Notes on a minibinder for a Bacillaceae CxxH/CxxC protein

The target is a CxxH/CxxC protein of the BA_5709 family from Bacillaceae, and the surface chosen on it is chemically mixed. Greasy and aromatic side chains sit close to lysines, an arginine and an acid, with small residues and flexible loops between them. A binder has to cover the apolar parts while giving each charged or polar group a suitable partner. The minibinder described here is a 94-residue helical protein that meets this surface mainly through its third and fourth helices. Structures and outcomes alike were computed, with effects judged from interface scores and not from any experiment, so whether any of these designs really binds is unknown.

Target sequence: MKYLIDHKQKLIHKTAYAGDACRFNETPLEEREVSHSKDDIDTLIKTKGYMVCENCYHSNSFIVK
Starting binder sequence: SRIRKVISLLRKIRSMFIKSSEKSGLIKIFKIIIRVLKKYASRDLKFLSNSASMMKKSLREISSPNISKSQIAILKKEAIALTEDLIEELEKQQ

In silico complex, binder last:
């Protein structure tokens, strides 16, 4: 799984589940990036105040039975 | 199968993104993947519709007359990452 890092909103998005509600494309291109490093994501959350995006972490089709 | 067909198309599109570095070529590839994602979207595969919307926004961004080469490279990387993860998620649906 790859992640989209939104440095402006300080949010982490799941690449395959990102959508309009995530507003990822409103962040300037230089302030967003792709990551495949779970460790880097965990560090951003623990030490830099980043949060998981509520939309893409809760809109996963596997959560809806 | 329908899922196998879309996986096959996305693998070809991924290869097209990787091989292309020019703005005009990437714009064509964005248009292709949007059509494919919309065609195969369904209630059971709603994430394809969401991804089509994300690719449409990327198409709008790359179409800007002022876009730089470094910005084009960022959009290319995002498109490849999304395409790869869509293939992975679809493989889980089988």
């Amino acid at each position: 799984m790859k992640y989209l890092i939104d440095h402006k909103q300080k949010l982490i998005h799941k690449t395959a589940y990102a959508g309009d509600a995530c507003r990822f494309n409103e962040t300037p291109l230089e302030e967003r990036e792709v990551s495949h490093s779970k460790d880097d994501i965990d560090t951003l959350i623990k030490t830099k105040g980043y949060m998981v995006c509520e939309n893409c972490y809760h809109s996963n089709s596997f959560i809806v039975k | 199968s329908r899922i196998r067909k879309v996986i096959s198309l996305l693998r070809k599109i991924r290869s097209m993104f990787i091989k292309s570095s020019e703005k005009s070529g990437l714009i064509k590839i964005f248009k292709i993947i949007i059509r494919v994602l919309k065609k195969y979207a369904s209630r059971d595969l709603k994430f394809l519709s969401n991804s089509a919307s994300m690719m449409k926004k990327s198409l709008r961004e790359i179409s800007s007359p002022n876009i730089s080469k470094s910005q084009i490279a960022i959009l290319k990387k995002e498109a490849i990452a999304l395409t790869e993860d869509l293939i992975e998620e679809l493989e889980k649906q089988q």

In the starting model, binder helix 3 placed F47 on target Y17 and M54 against A18, G19 and F24, while K57 paired with D20 and E61 with R32. On helix 4, Q71, I74 and L75 covered target L29. E78 lay against F24 and V34 and formed a salt bridge with R32, A81 sat on K2 and V34, and E84 and D85 both paired with K2. Near the end of that helix, E89 touched M1 and hydrogen-bonded to Y17.

The first variant, S53H/E89S, scored below the starting design, which stayed the running best. On helix 3, H53 kept the hydrogen bond that S53 had made to target D20 and added packing on it. On helix 4, S89 lost E89's contacts with M1 and Y17. The shorter serine probably could not replace them, though the paired swaps leave the blame unassigned.

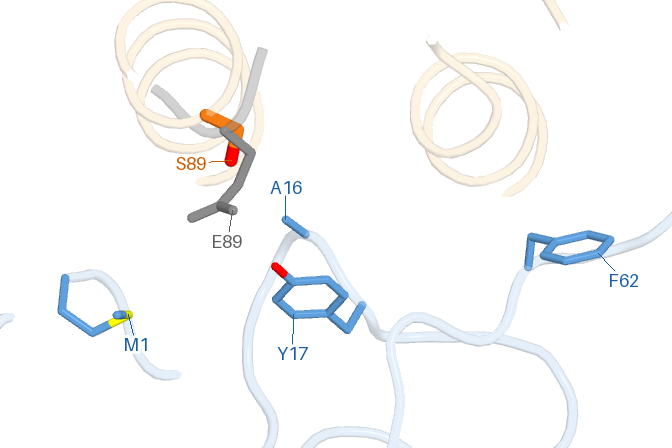
E89S at target residues M1, A16, Y17 and F62, with the old side chain in gray, the new one in orange and the target in blue. Throughout, dashed lines are the polar contacts of just the one model drawn; the text follows the consensus of the predictions, so the two can differ.

E61T/E89Y came next, and it too was predicted to bind more weakly than the running best, so neither swap was kept. E61 on helix 3 had bonded to target N25 and R32, whereas T61 only grazed L29. Y89 still packed on Y17 but no longer hydrogen-bonded to it. Threonine has no charge to offer R32, a likely part of the loss, but the two swaps were not tested apart.

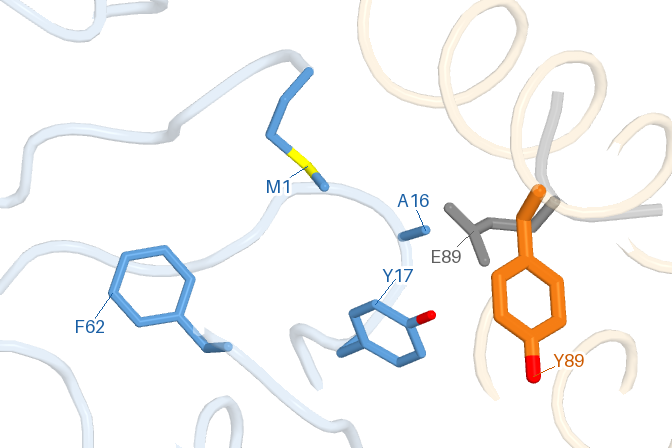
E89Y beside target residues M1, A16, Y17 and F62.

L75E/L86V, both on helix 4, scored far below the running best and was dropped. L75 had packed on target L29, and L86 had only brushed A16. The variant's placement on the target could not be modelled reliably, so its new contacts cannot be read. A charged glutamate facing apolar L29 is a plausible cause, with the milder L86V swap untested by itself.

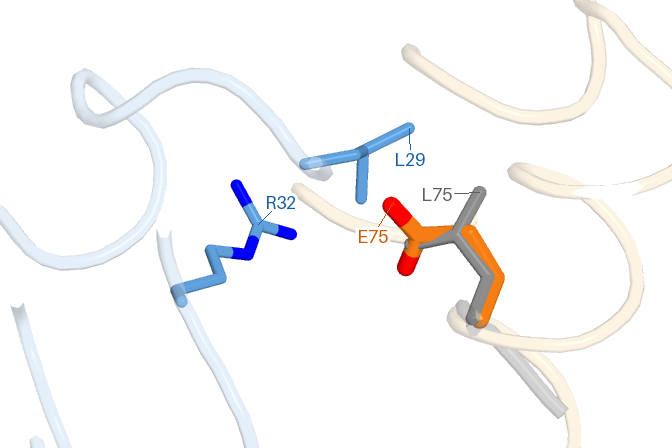
L75E near target residues L29 and R32, with the variant laid onto the earlier design's pose.

Q93M changed a residue near the end of helix 4. Its score was above that of the starting design, and M93 was carried forward. Neither Q93 nor M93 held a lasting contact with the target in these models, so the contacts do not explain the gain.

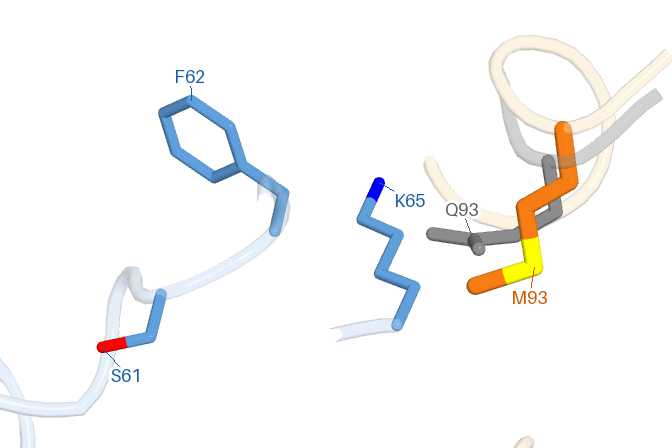
Q93M with target residues S61, F62 and K65 nearby.

E78Q, in the middle of helix 4, sent predicted affinity down sharply, and E78 was retained. E78 had packed on target F24 and V34 and formed a salt bridge with R32. Q78 kept only the packing on F24, even as E88 picked up a salt bridge with K2. Glutamine is close to glutamate in size but has no charge, so the lost pairing with R32 is the likely reason.

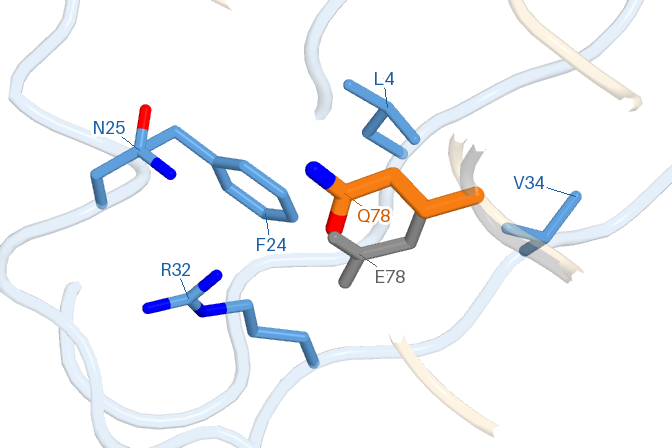
E78Q among target residues L4, F24, N25, R32 and V34.

I13V/K57N joined a swap on helix 1, away from the target, to one on helix 3 at the interface. The pair was predicted to bind more tightly than the running best, and both swaps were carried forward. K57 had formed a salt bridge with target D20 and packed on N25. N57 gave up that salt bridge but hydrogen-bonded to both D20 and N25, while S53 lost its own hydrogen bond to D20. An uncharged polar side chain may serve this pair of neighbors better, although I13V could have contributed.

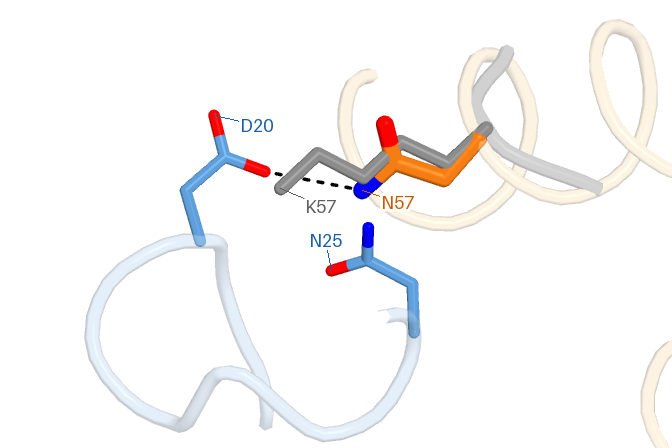
K57N facing target residues D20 and N25.

E78R/L82Q altered two helix 4 positions, and it fell far below the running best, so both original residues stayed. E78 had paired with target R32, and L82 had packed on T15. No trustworthy pose emerged for the variant. Arginine at 78 would set positive charge against positive charge, which probably hurt, but L82Q also replaced an apolar side chain with a polar one.

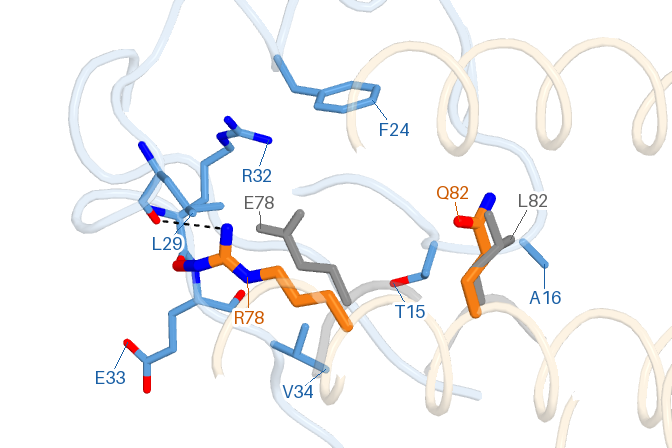
E78R and L82Q with target residues T15, A16, F24, L29, R32, E33 and V34.

N57L/K77D was predicted to bind much more weakly than the running best, and N57 and K77 were kept. L57 still packed on target N25 but lost the hydrogen bonds to D20 and N25. K77, on helix 4, had only skimmed V34, and D77 had no lasting contact, while E78 lost its packing on F24. Leucine's side chain cannot hydrogen-bond, a probable part of the cost, though K77D may share in it.

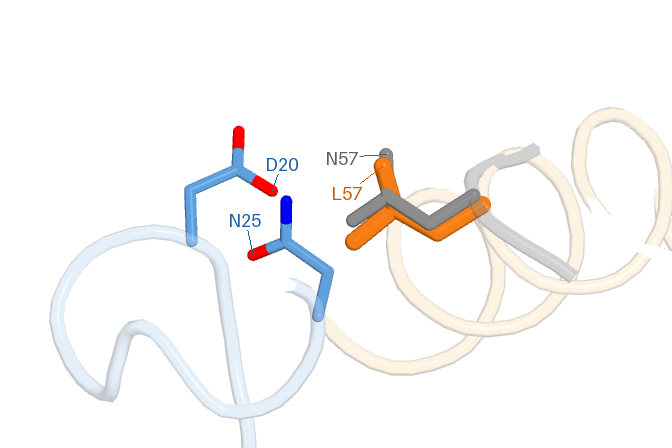
N57L against target residues D20 and N25.

E78Q was then tried again, now with N57, V13 and M93 in place. The score was below the running best, by a smaller margin than before, and E78 remained. Q78 again packed on target F24 and again lost V34 and the salt bridge with R32, while S53 regained a hydrogen bond to D20. The missing negative charge remains the simplest explanation.

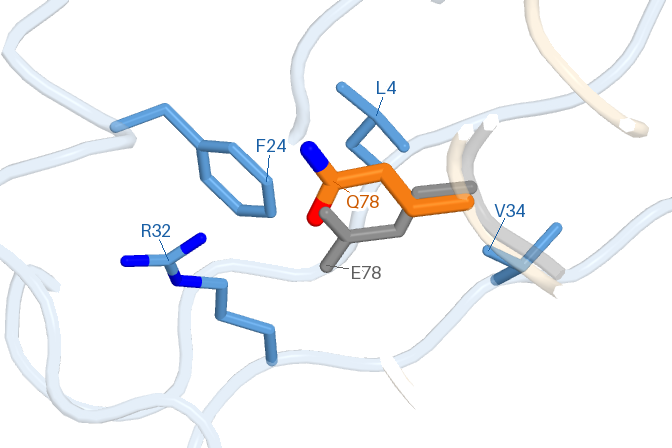
E78Q in the updated design, with target residues L4, F24, R32 and V34.

Q71K/A81D, both on helix 4, left the score far under the running best, and neither swap was adopted. Q71 had packed on target L29 and hydrogen-bonded to E30, and A81 had rested on K2 and V34. The variant's pose was too uncertain to show what replaced those contacts. Lysine and aspartate could each in principle pair with a nearby opposite charge, but both also bring charge next to apolar residues, which may have outweighed that.

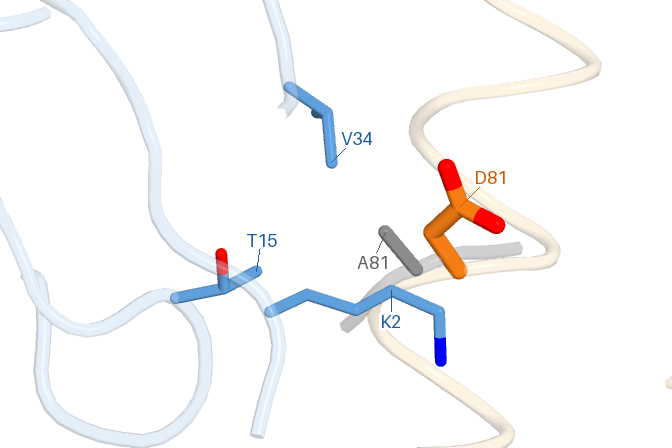
A81D beside target residues K2, T15 and V34.

S53A/R60Y, on helix 3, scored about level with the running best, and S53 and R60 were kept. S53 was by then only brushing target D20, and A53 did the same. R60 had lightly touched N25, and Y60 had no lasting contact. With so little contact at either position, a small effect is unsurprising.

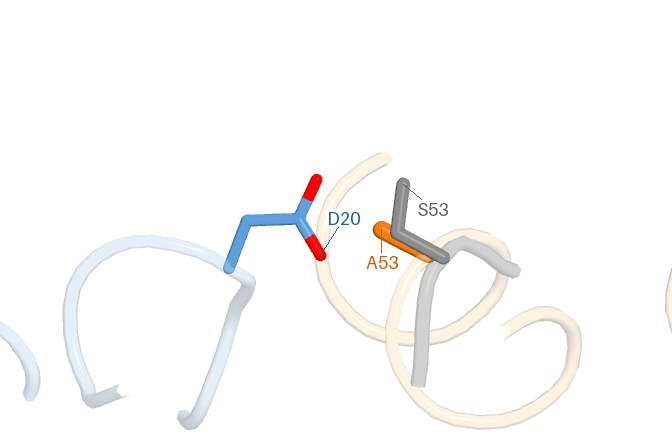
S53A near target residue D20.

K46S, at the start of helix 3, barely moved the predicted affinity, and K46 stayed. K46 had no steady partner on the target, and S46 merely grazed F62. There was little contact to lose or gain.

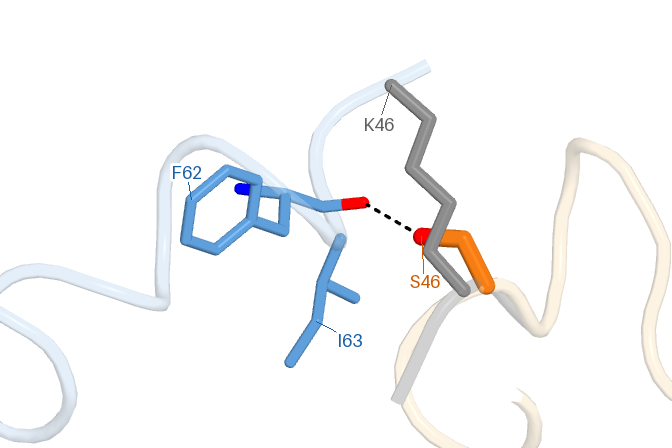
K46S by target residues F62 and I63.

S53V/E88A also came out roughly equal to the running best and was not carried forward. V53 packed on target D20, where S53 had only brushed it. On helix 4, E88 had lightly touched M1 and A88 did not, while E78 lost its packing on F24. These changes may have offset one another, but the pair cannot show that.

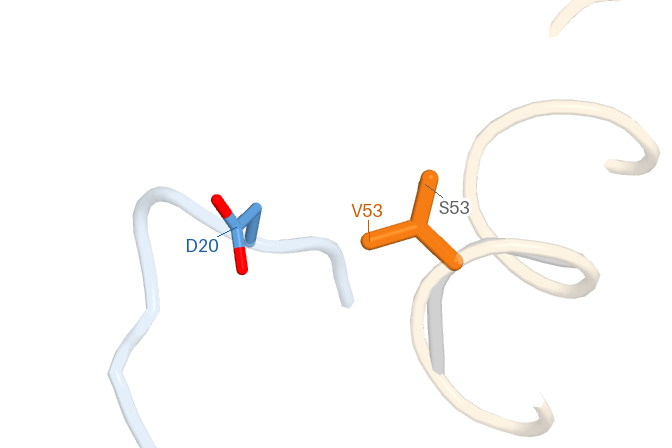
S53V at target residue D20.

S53L/M54F, two neighbors on helix 3, scored far below the running best, which kept S53 and M54. L53 still only skimmed target D20. F54 packed on L4, A18 and F24 but lost the contact M54 had made with G19, and farther away L86 lost A16 and E89 lost M1. The stiffer, bulkier phenylalanine may have fitted less well than methionine, but L53 was also larger than the serine it replaced.

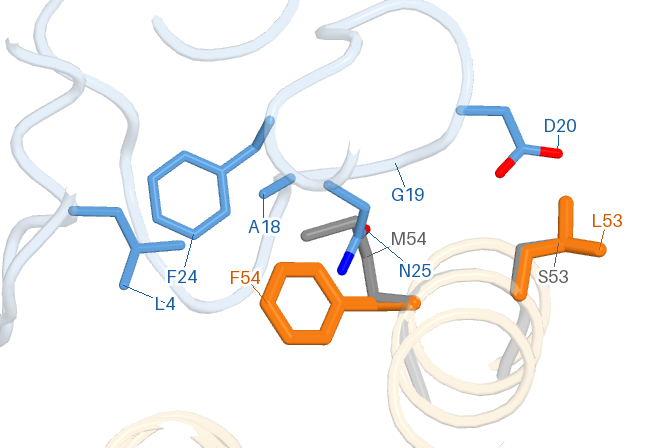
M54F and S53L with target residues L4, A18, G19, D20, F24 and N25.

E61D/E78N was predicted to bind far more weakly than the running best, so both glutamates stayed. D61, on helix 3, kept the salt bridge with target R32. On helix 4, N78 only brushed R32 and V34 and lost F24. Asparagine is shorter than glutamate and uncharged, which probably explains much of the drop, though E61D was not isolated.

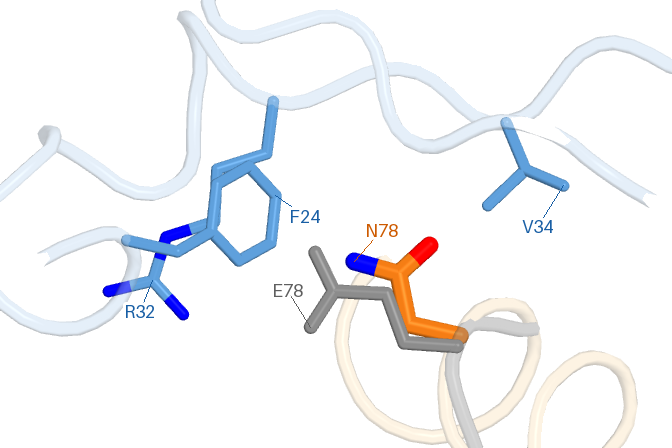
E78N alongside target residues F24, R32 and V34.

L45F/K56R combined a swap in the loop before helix 3 with one on that helix. It scored above the running best, and F45 and R56 were carried forward. None of the old or new side chains held a steady target contact. Elsewhere in the model F47 gained packing on target V64, N50 on G19 and K92 on S61. Those gains may account for the improvement, but the contacts do not show how either swap produced them.

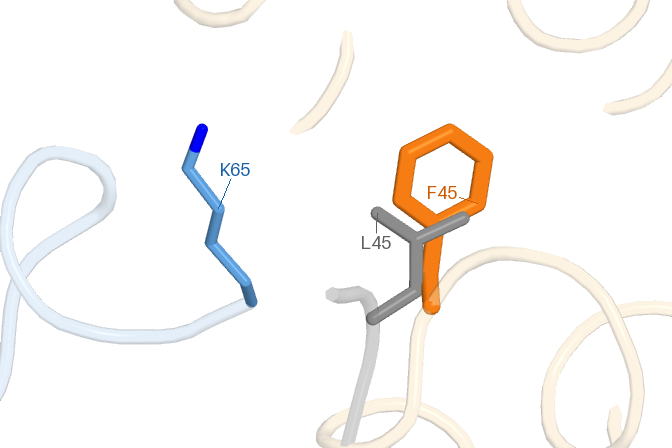
L45F with target residue K65 nearby.

N57S returned to helix 3 and scored below the running best, so N57 stayed. N57 had hydrogen-bonded to target D20 and packed on N25. S57 kept the packing and hydrogen-bonded to N25, but lost D20. Serine is polar but smaller than asparagine, so reduced reach is a likely reason.

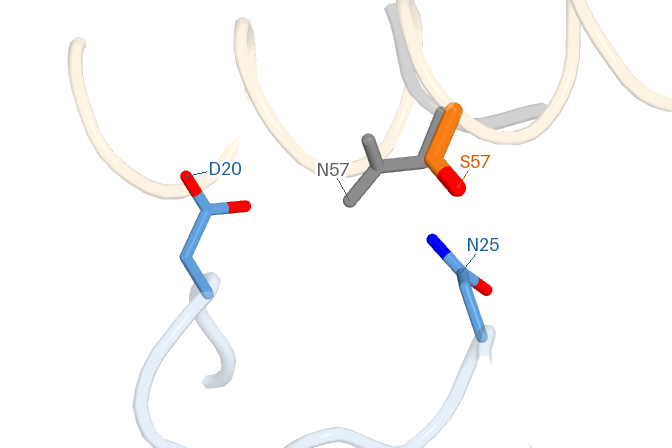
N57S facing target residues D20 and N25.

The overall best is therefore the starting design with I13V, L45F, K56R, K57N and Q93M. Its predicted affinity is far above that of the starting design, and its interface is modelled with confidence. M93 now packs on target S61 and V64, contacts that were absent when the swap was first made.

Final binder sequence: SRIRKVISLLRKVRSMFIKSSEKSGLIKIFKIIIRVLKKYASRDFKFLSNSASMMRNSLREISSPNISKSQIAILKKEAIALTEDLIEELEKMQ

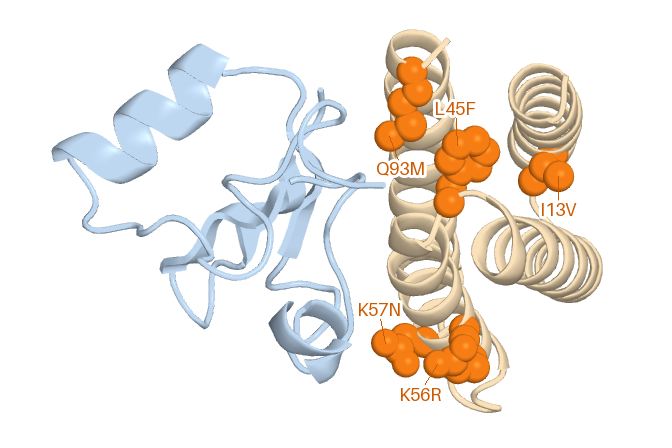
The whole final complex, with the target in pale blue, the binder in pale orange and the side chains that differ from the start as orange spheres.

Taken together, the predictions favor a binder that matches this target's charges one by one and keeps its apolar contacts apolar. The clearest case is position 78, which wants a glutamate able to pair with target R32 while lying against F24 and V34. Glutamine lost ground there twice on its own, and asparagine and arginine each fell in paired variants. Position 61 also faces R32 and seems to want an acid, though its swaps were never tested alone.

Position 57 favors asparagine, a mid-sized polar side chain for D20 and N25. Serine alone was worse, leucine was much worse alongside another swap, and the gain over lysine came together with I13V. Next to it, position 54 is best left as methionine against A18, G19 and F24, and position 53 appears to tolerate alanine or valine, with the caution that every swap there had a partner.

On helix 4, the predictions favor leucine at 75 against L29, leucine at 82 against T15 and small, uncharged alanine at 81 between K2 and V34. The evidence for all three is from paired variants. Glutamate at 89 suits M1 and Y17 better than the serine or tyrosine variants did, again with other swaps present. Methionine at 93 helped on its own, and in the final model it covers S61 and V64. What to avoid is removing the negative charge opposite R32, placing new charges against L29 or V34, and trading the polar side chain at 57 for a greasy one.